Side-chain swaps in a minibinder against a recombinase family protein

The starting design is a 63-residue minibinder with three helices, and it has no reliably predicted position on its target, a recombinase family protein from Alphaproteobacteria (possibly just one domain of it). All the complexes here are computed, and each effect on binding is judged from those models rather than measured.

Target sequence: MIIGVARTSTLEQVAGLEAQVRQLEEYGCERVYQEQVSSVGERVKLEEALGSLRADDKLVVTKLDRLARSVQHLGQIIDRVNSAGASLVILDMGGTAVDTSNATGKLILNVMSSVSQFEREMMLERQT

Starting binder: MIEEFKSLDKREQREVIRQLRFIVEYFEDAIKRTDDEDEIKELKRWARGLKKIIKRLEKVLNQ

Folding the sequences together gives this model.
């Protein structure tokens, strides 16, 4: 199943959320979870979408900041997607799409995971 | 990760680097828009780590 996630801040117009939903539906998303919440707000719909993932599903967002608020949050999302046997698609990453089901997308995912792990280790080292 | 990068053709290698640089810029811009000091510190650390990896990949590409 191809599952979409859409988010706008509480200050953005509803039209922006509707535009994201249309883009996700045009891509082929069969179900779209949507929410109007700040980047630091509780992501109830995102959690529902992640909990629904099954093997060979795709989780789709229009842009990276519609998905994650931080490096730690992004790492957790990537881990959950991978654990479900699903893939992540970001439709607009600098003018092109990223799809972790292909070779370039998998490499980008691996790089981001490596940075997340390295950053965590350096942060702990500095606190001691 | 370096082995996987080497297995890509030059066009794919350039695209990966371009997308990684876009991610760095996107989160650096996000730093300007957030007031949460802990998130700012995390974004800065992440950007630095990713820039180091990009430098390694660029050396491979330019060989």

1. What happens with the binder swaps Y26->R in helix 2 and R45->M in helix 3? The modelled interface is essentially unchanged, so the starting design stays. One swap adds a positive charge and the other removes one, but neither version settles on the target, leaving no contacts to compare.

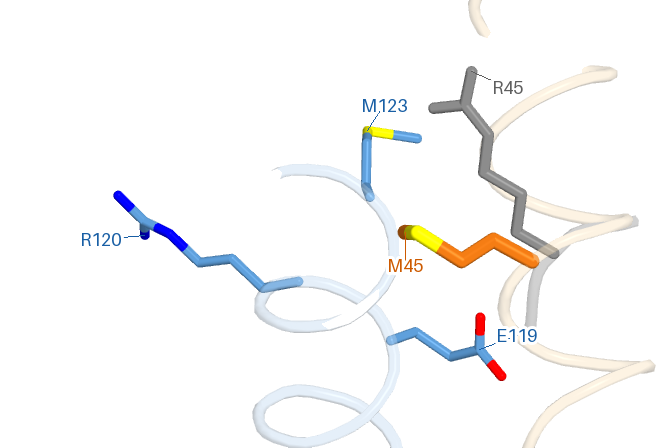
R45->M with target E119, R120 and M123, showing the old side chain in gray, the new one in orange and target residues in blue. The close-ups each come from a single predicted structure, whose polar contacts are dashed; the discussion ignores those that don't recur across predictions.

2. How does the binder fare with V16->E in helix 2 and R45->W? The pair is predicted to destabilize the complex and is dropped. A small hydrophobic side chain becomes acidic and a flexible cation becomes aromatic. With placement still uncertain, contacts cannot explain the decline.

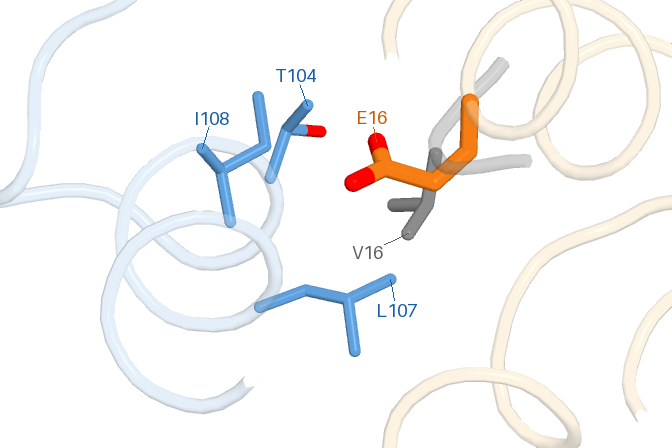
V16->E with target T104, L107 and I108.

3. What follows from E4->Q in helix 1 together with F22->Y, Y26->Q and A30->Q in helix 2? The modelled interface improves greatly, and all four swaps are carried forward. The binder now takes a definite position. Its Q4 rests against target L107 and hydrogen-bonds to N110, while its Y22 covers the target loop at M93 and G94. Binder Q26 and Q30 make no lasting contact. The neutral amide and the phenol ring are plausible contributors, but neither is tested alone.

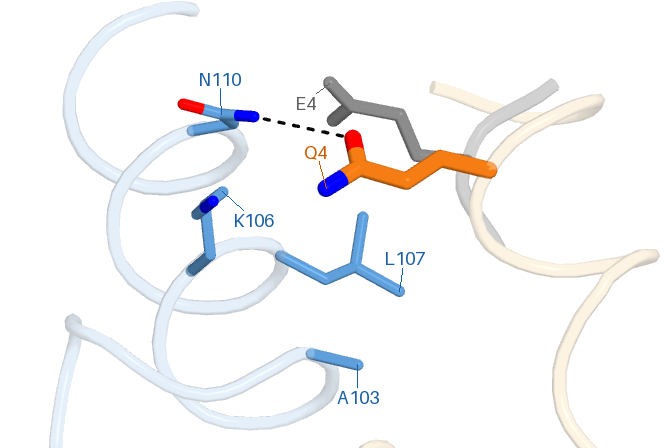
E4->Q with target A103, K106, L107 and N110.

4. What do Q4->I, E12->S, Y22->T and R45->H do to the best design so far? They are predicted to destabilize the complex severely, and the binder loses its defined position. Isoleucine cannot reproduce the hydrogen bond from binder Q4 to target N110. The other swaps shorten side chains that reached target T104 (from E12), M93 and G94 (from Y22) and E119 (from R45). Any of these could matter.

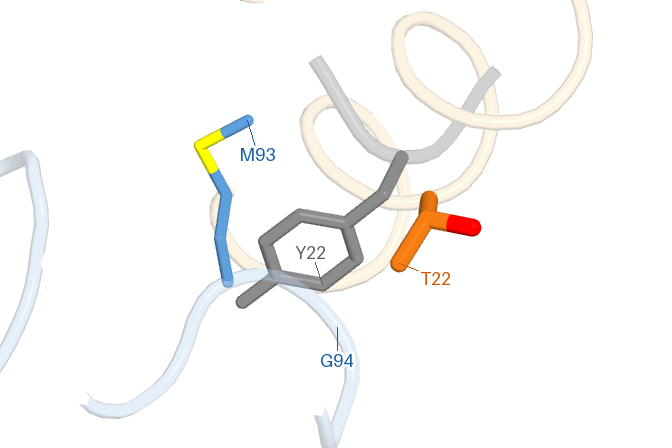
Y22->T with target M93 and G94.

5. What if binder Y22->E and R45->E are made together? The modelled interface deteriorates. Binder E22 still meets target G94 but not M93, and E45 leaves target E119, only grazing V115 and S116. Binder K52 forms a salt bridge with E119 instead, while Q19 loses its hydrogen bond to target T96. Glutamate is probably a poor match both for a methionine surface and for an acidic neighbor.

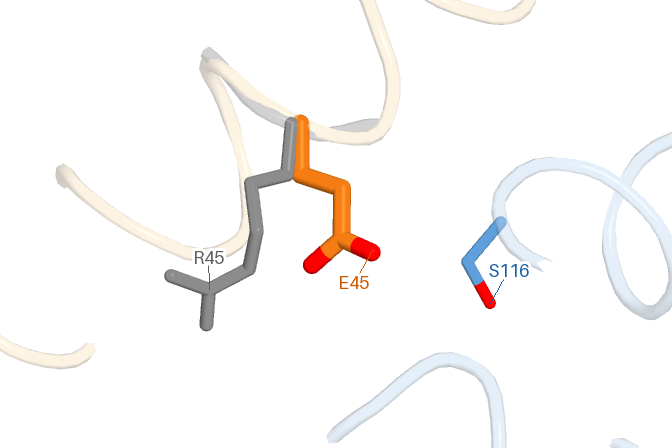
R45->E with target S116, the old binder laid onto the new pose.

6. How does the complex respond to Q4->S and, in helix 2, E15->V? The modelled interface deteriorates sharply, and the binder can no longer be placed reliably. Binder Q4 had hydrogen-bonded to target N110, and E15 to target T96. Serine may be too short to replace the first bond, and valine's side chain cannot form the second.

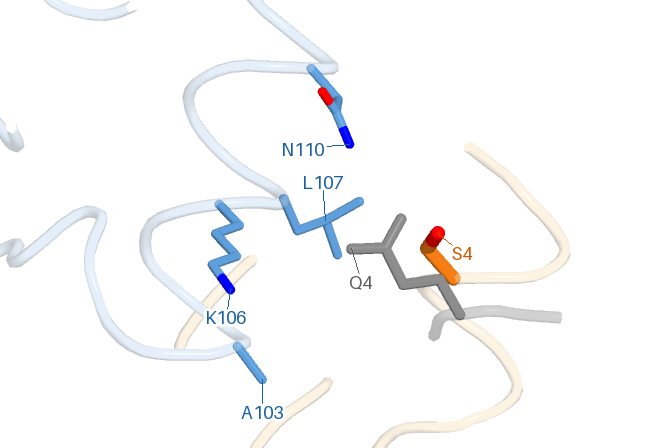
Q4->S with target A103, K106, L107 and N110.

7. What comes of Q19->I in helix 2 with W46->R in helix 3? These swaps are predicted to destabilize the complex. Binder I19 keeps contact with target V98 and I108 but gives up hydrogen bonds to T96 and the A97 backbone. Binder W46 lay across target V71, M112, V115 and S116, whereas R46 reaches only Q72. Uncovering that largely hydrophobic patch is a likely cost, though the swaps are not separated.

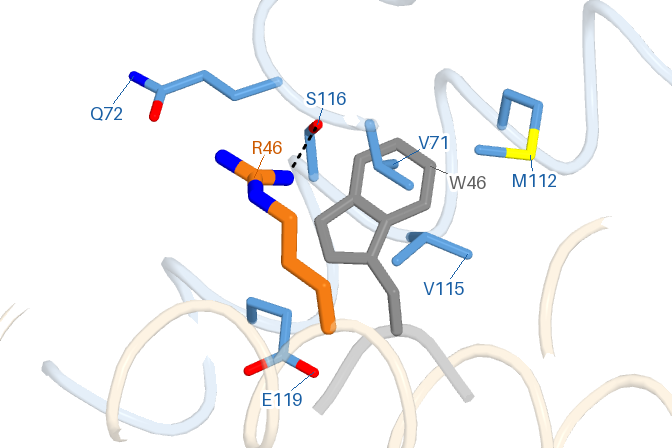
W46->R with target V71, Q72, M112, V115, S116 and E119.

8. What is the effect of Q4->H with E39->D in helix 3? A large destabilization is predicted, and the binder's placement becomes uncertain. Binder E39 only brushed target S70, so suspicion falls on position 4, where histidine's rigid ring may not reach target N110 and L107 as glutamine does. Isoleucine, serine and histidine there have each accompanied a lost pose, though always alongside other swaps.

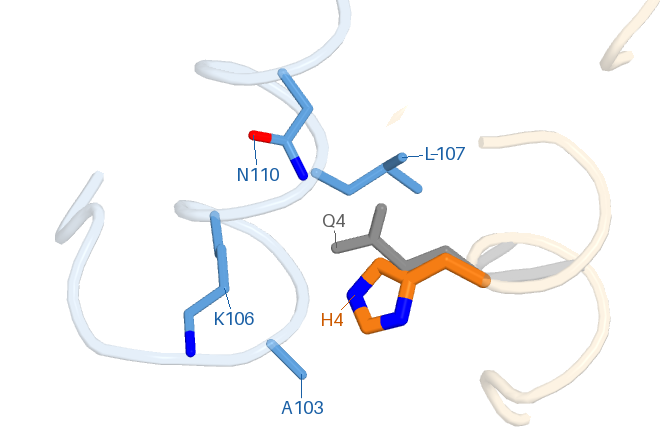
Q4->H with target A103, K106, L107 and N110, the variant laid onto the earlier design's pose.

9. Where do E15->S and Q30->E, both in helix 2, leave the design? The modelled interface deteriorates. Binder S15 no longer reaches target T96, and nearby binder R18 loses its hydrogen bonds to T96 and the G94 backbone. Perhaps the glutamate helped hold that arginine in place. Binder E30 comes just within reach of target R69, apparently too little to compensate.

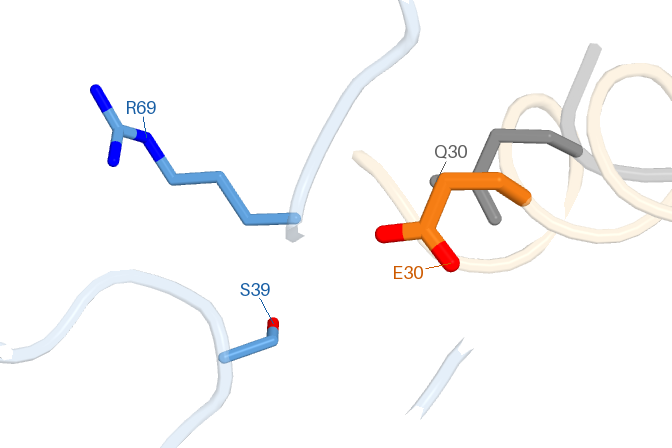
Q30->E with target S39 and R69.

10. What results from F5->M in helix 1, L8->M in the following loop, and L20->F and Q30->R in helix 2? The set is predicted to destabilize the complex strongly, and the binder sits differently. Binder position 5 leaves target L107 and only skims V111 and V115, while position 8 moves from A103 and T104 to L107. Binder F20 adds target M112 to its contacts with I108 and V111. Binder R30 forms a salt bridge with target D65 but lies near the positive K63 and R66. The shifted pose obscures which swap is responsible.

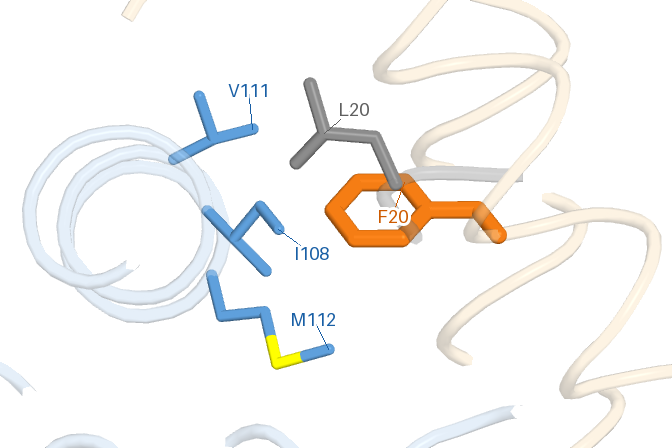
L20->F with target I108, V111 and M112.

11. What about M1->F, V16->L, F27->I and L43->V, all exchanges among hydrophobic residues? The modelled interface deteriorates badly, leaving no dependable pose. Beforehand, binder M1 touched target L107 and V111, and V16 touched T104 and L107. Binder F27 met target V71, L74 and M112, with L43 also against V71. This surface seems to need the right shapes as well as hydrophobicity.

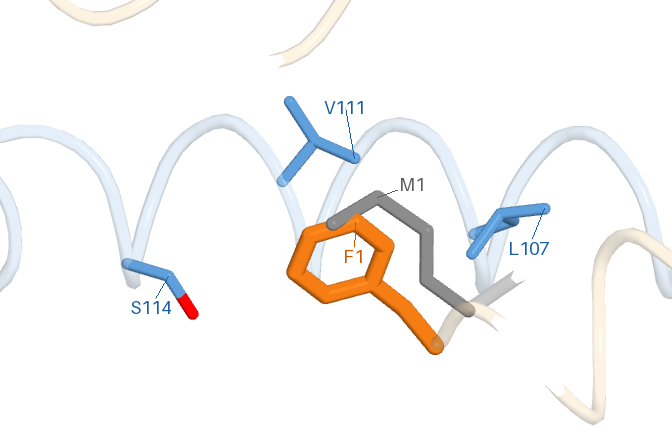
M1->F with target L107, V111 and S114.

12. How does Q19->I fare when paired with L57->F in helix 3? The pair is predicted to stabilize the complex and joins the best design so far. Binder F57 reaches target L107 and V111, where leucine made no lasting contact. Binder I19 stays against target V98 and I108, although the hydrogen bonds from binder positions 15 and 19 disappear. Added nonpolar burial may outweigh them. Since I19 is tolerated here, W46->R looks the likelier problem in round 7.

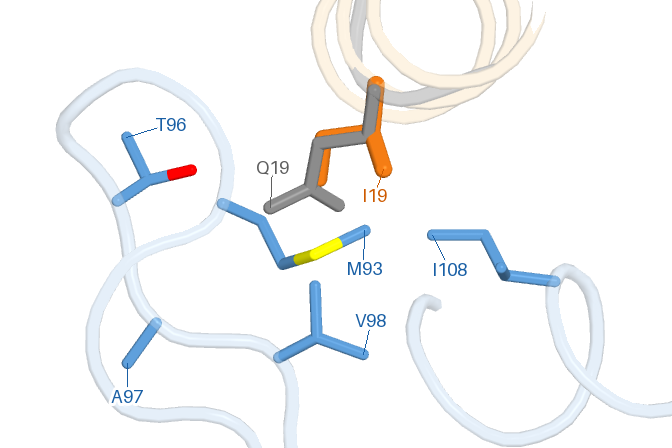
Q19->I with target M93, T96, A97, V98 and I108.

13. What do L8->I in the loop and L50->P in helix 3 bring? A steep loss of stability is predicted. Binder I8 leaves target A103 and T104 and just grazes L107. Binder P50 keeps target V115 but trades M112 for V71, and binder F27 also slips off M112. Proline lacks the backbone NH that a helix needs, so distortion may explain the rearrangement.

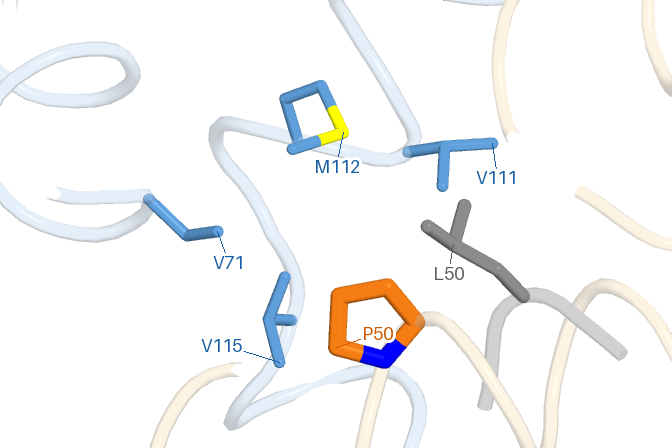
L50->P with target V71, V111, M112 and V115.

14. What happens when E42->I accompanies W46->R in helix 3? The modelled interface deteriorates markedly. Binder position 42 shifts from target V71 to E119. Binder R46 keeps target V71 and V115 and forms a salt bridge with E119, but loses M112 and S116. As in round 7, arginine seems unable to replace the broad indole ring, even with a charge partner available.

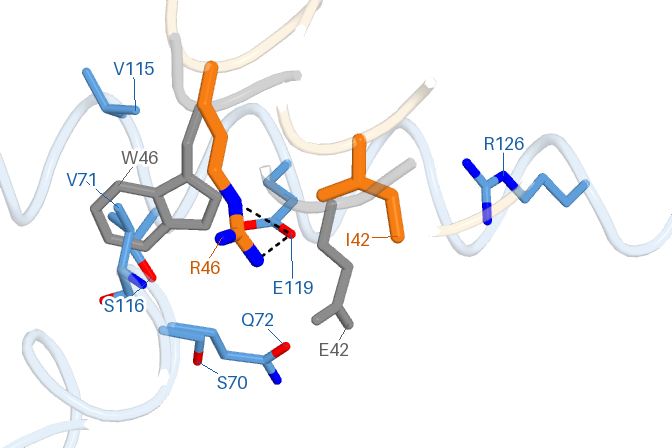
W46->R and E42->I with target V71, V115, S116 and E119.

15. How do M1->Q at the binder's N-terminus and E42->D play out? The modelled interface improves, and both are kept. Binder Q1 preserves contact with target V111 and adds a hydrogen bond to S114. Binder D42 leaves target V71 and sits near the like-charged E119, hardly an obvious benefit. However, binder E39 now meets target S70 and hydrogen-bonds to the V71 backbone. These new polar contacts may account for the gain.

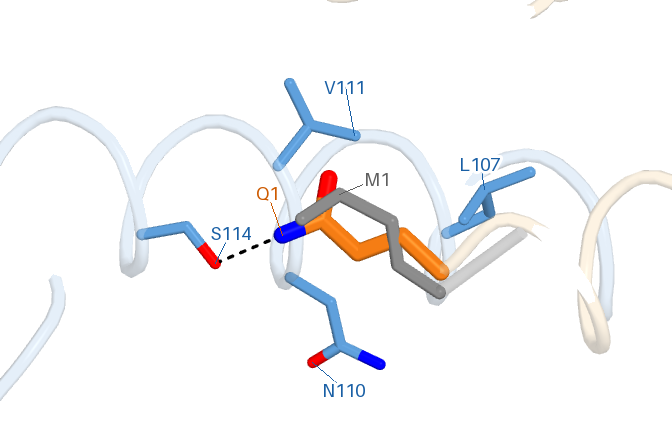
M1->Q with target L107, N110, V111 and S114.

16. What is the outcome of R18->L and I19->V in helix 2? They are predicted to destabilize the complex substantially. Binder R18 hydrogen-bonded to target T96 and the G94 backbone, whereas leucine makes no persistent contact. Binder V19 retains target V98 and I108 and adds M93, which points toward the missing arginine as the main cost. Binder L20 also leaves target I108, and E39 loses its hold on S70 and V71.

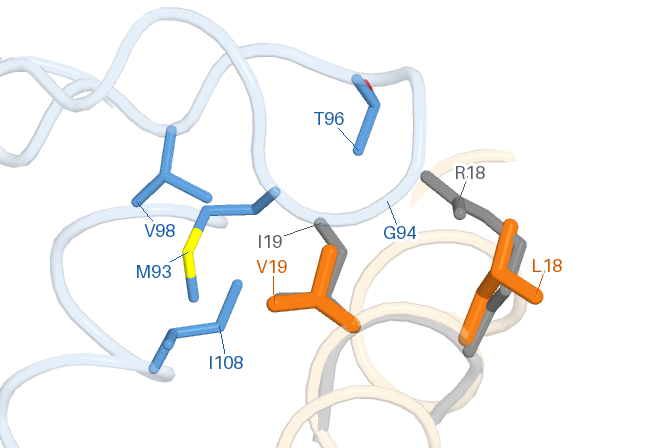
I19->V and R18->L with target M93, G94, T96, V98 and I108.

17. What changes with L8->F and E39->M? The modelled interface deteriorates. Binder F8 keeps target A103 and T104 and adds L107, but binder Q4 loses its hydrogen bond to target N110. Binder M39 gives up target S70 and the bond to the V71 backbone. The extra hydrophobic contact apparently does not repay those polar losses.

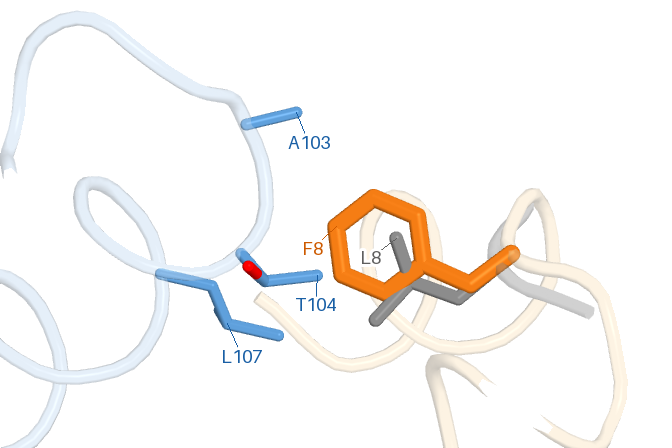
L8->F with target A103, T104 and L107.

18. What do E12->D and L20->D do in helix 2? The predicted complex is much less stable. The shorter binder D12 scarcely reaches target T104. Binder L20 nestled against target I108 and V111, but D20 only brushes I108. A carboxylate is costly to bury among nonpolar side chains, and aspartate also favors helices poorly, so either effect could contribute.

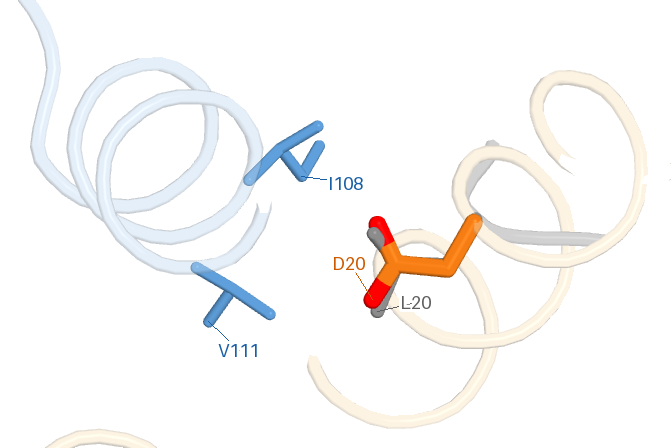
L20->D with target I108 and V111.

The best design overall comes from round 15 and carries M1->Q, E4->Q, Q19->I, F22->Y, Y26->Q, A30->Q, E42->D and L57->F. Its modelled interface is confidently placed and far better than that of the starting design.

Final binder: QIEQFKSLDKREQREVIRILRYIVEQFEDQIKRTDDEDEIKDLKRWARGLKKIIKRFEKVLNQ

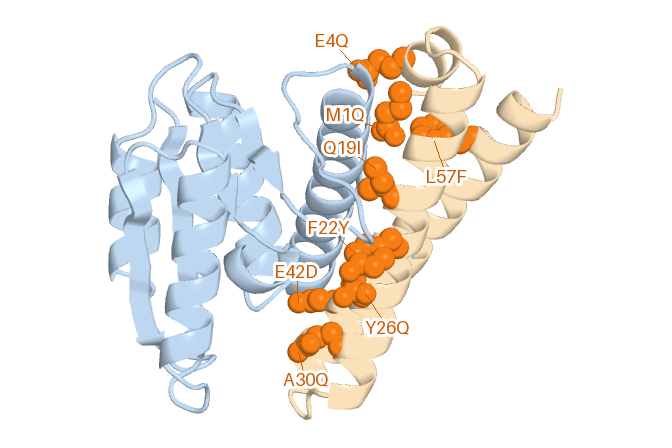
The whole final complex, with the target in pale blue, the binder in pale orange and side chains that differ from the start as orange spheres.

The predictions favor close-fitting hydrophobic cover of the target helix running through L107, I108, V111, M112 and V115, along with nearby V71 and V98. Binder F5, V16, I19, L20, I23, F27, L43, L50, I53 and F57 provide it, with the broad ring of W46 spanning from target V71 to E119. Binder L8 lies against target A103 and T104, and Y22 covers M93 and G94.

Around that core, the models favor long polar side chains: glutamines at binder positions 1 and 4 for target S114 and N110, arginine at 18 for G94 and T96, glutamate at 39 for the V71 backbone, and arginine at 45 for a salt bridge with E119. They argue against charges at binder positions 20 and 46, proline in helix 3, shortened polar side chains at 4 and 12, and wholesale reshaping of the hydrophobic face. Because every round combines swaps, each preference remains an inference.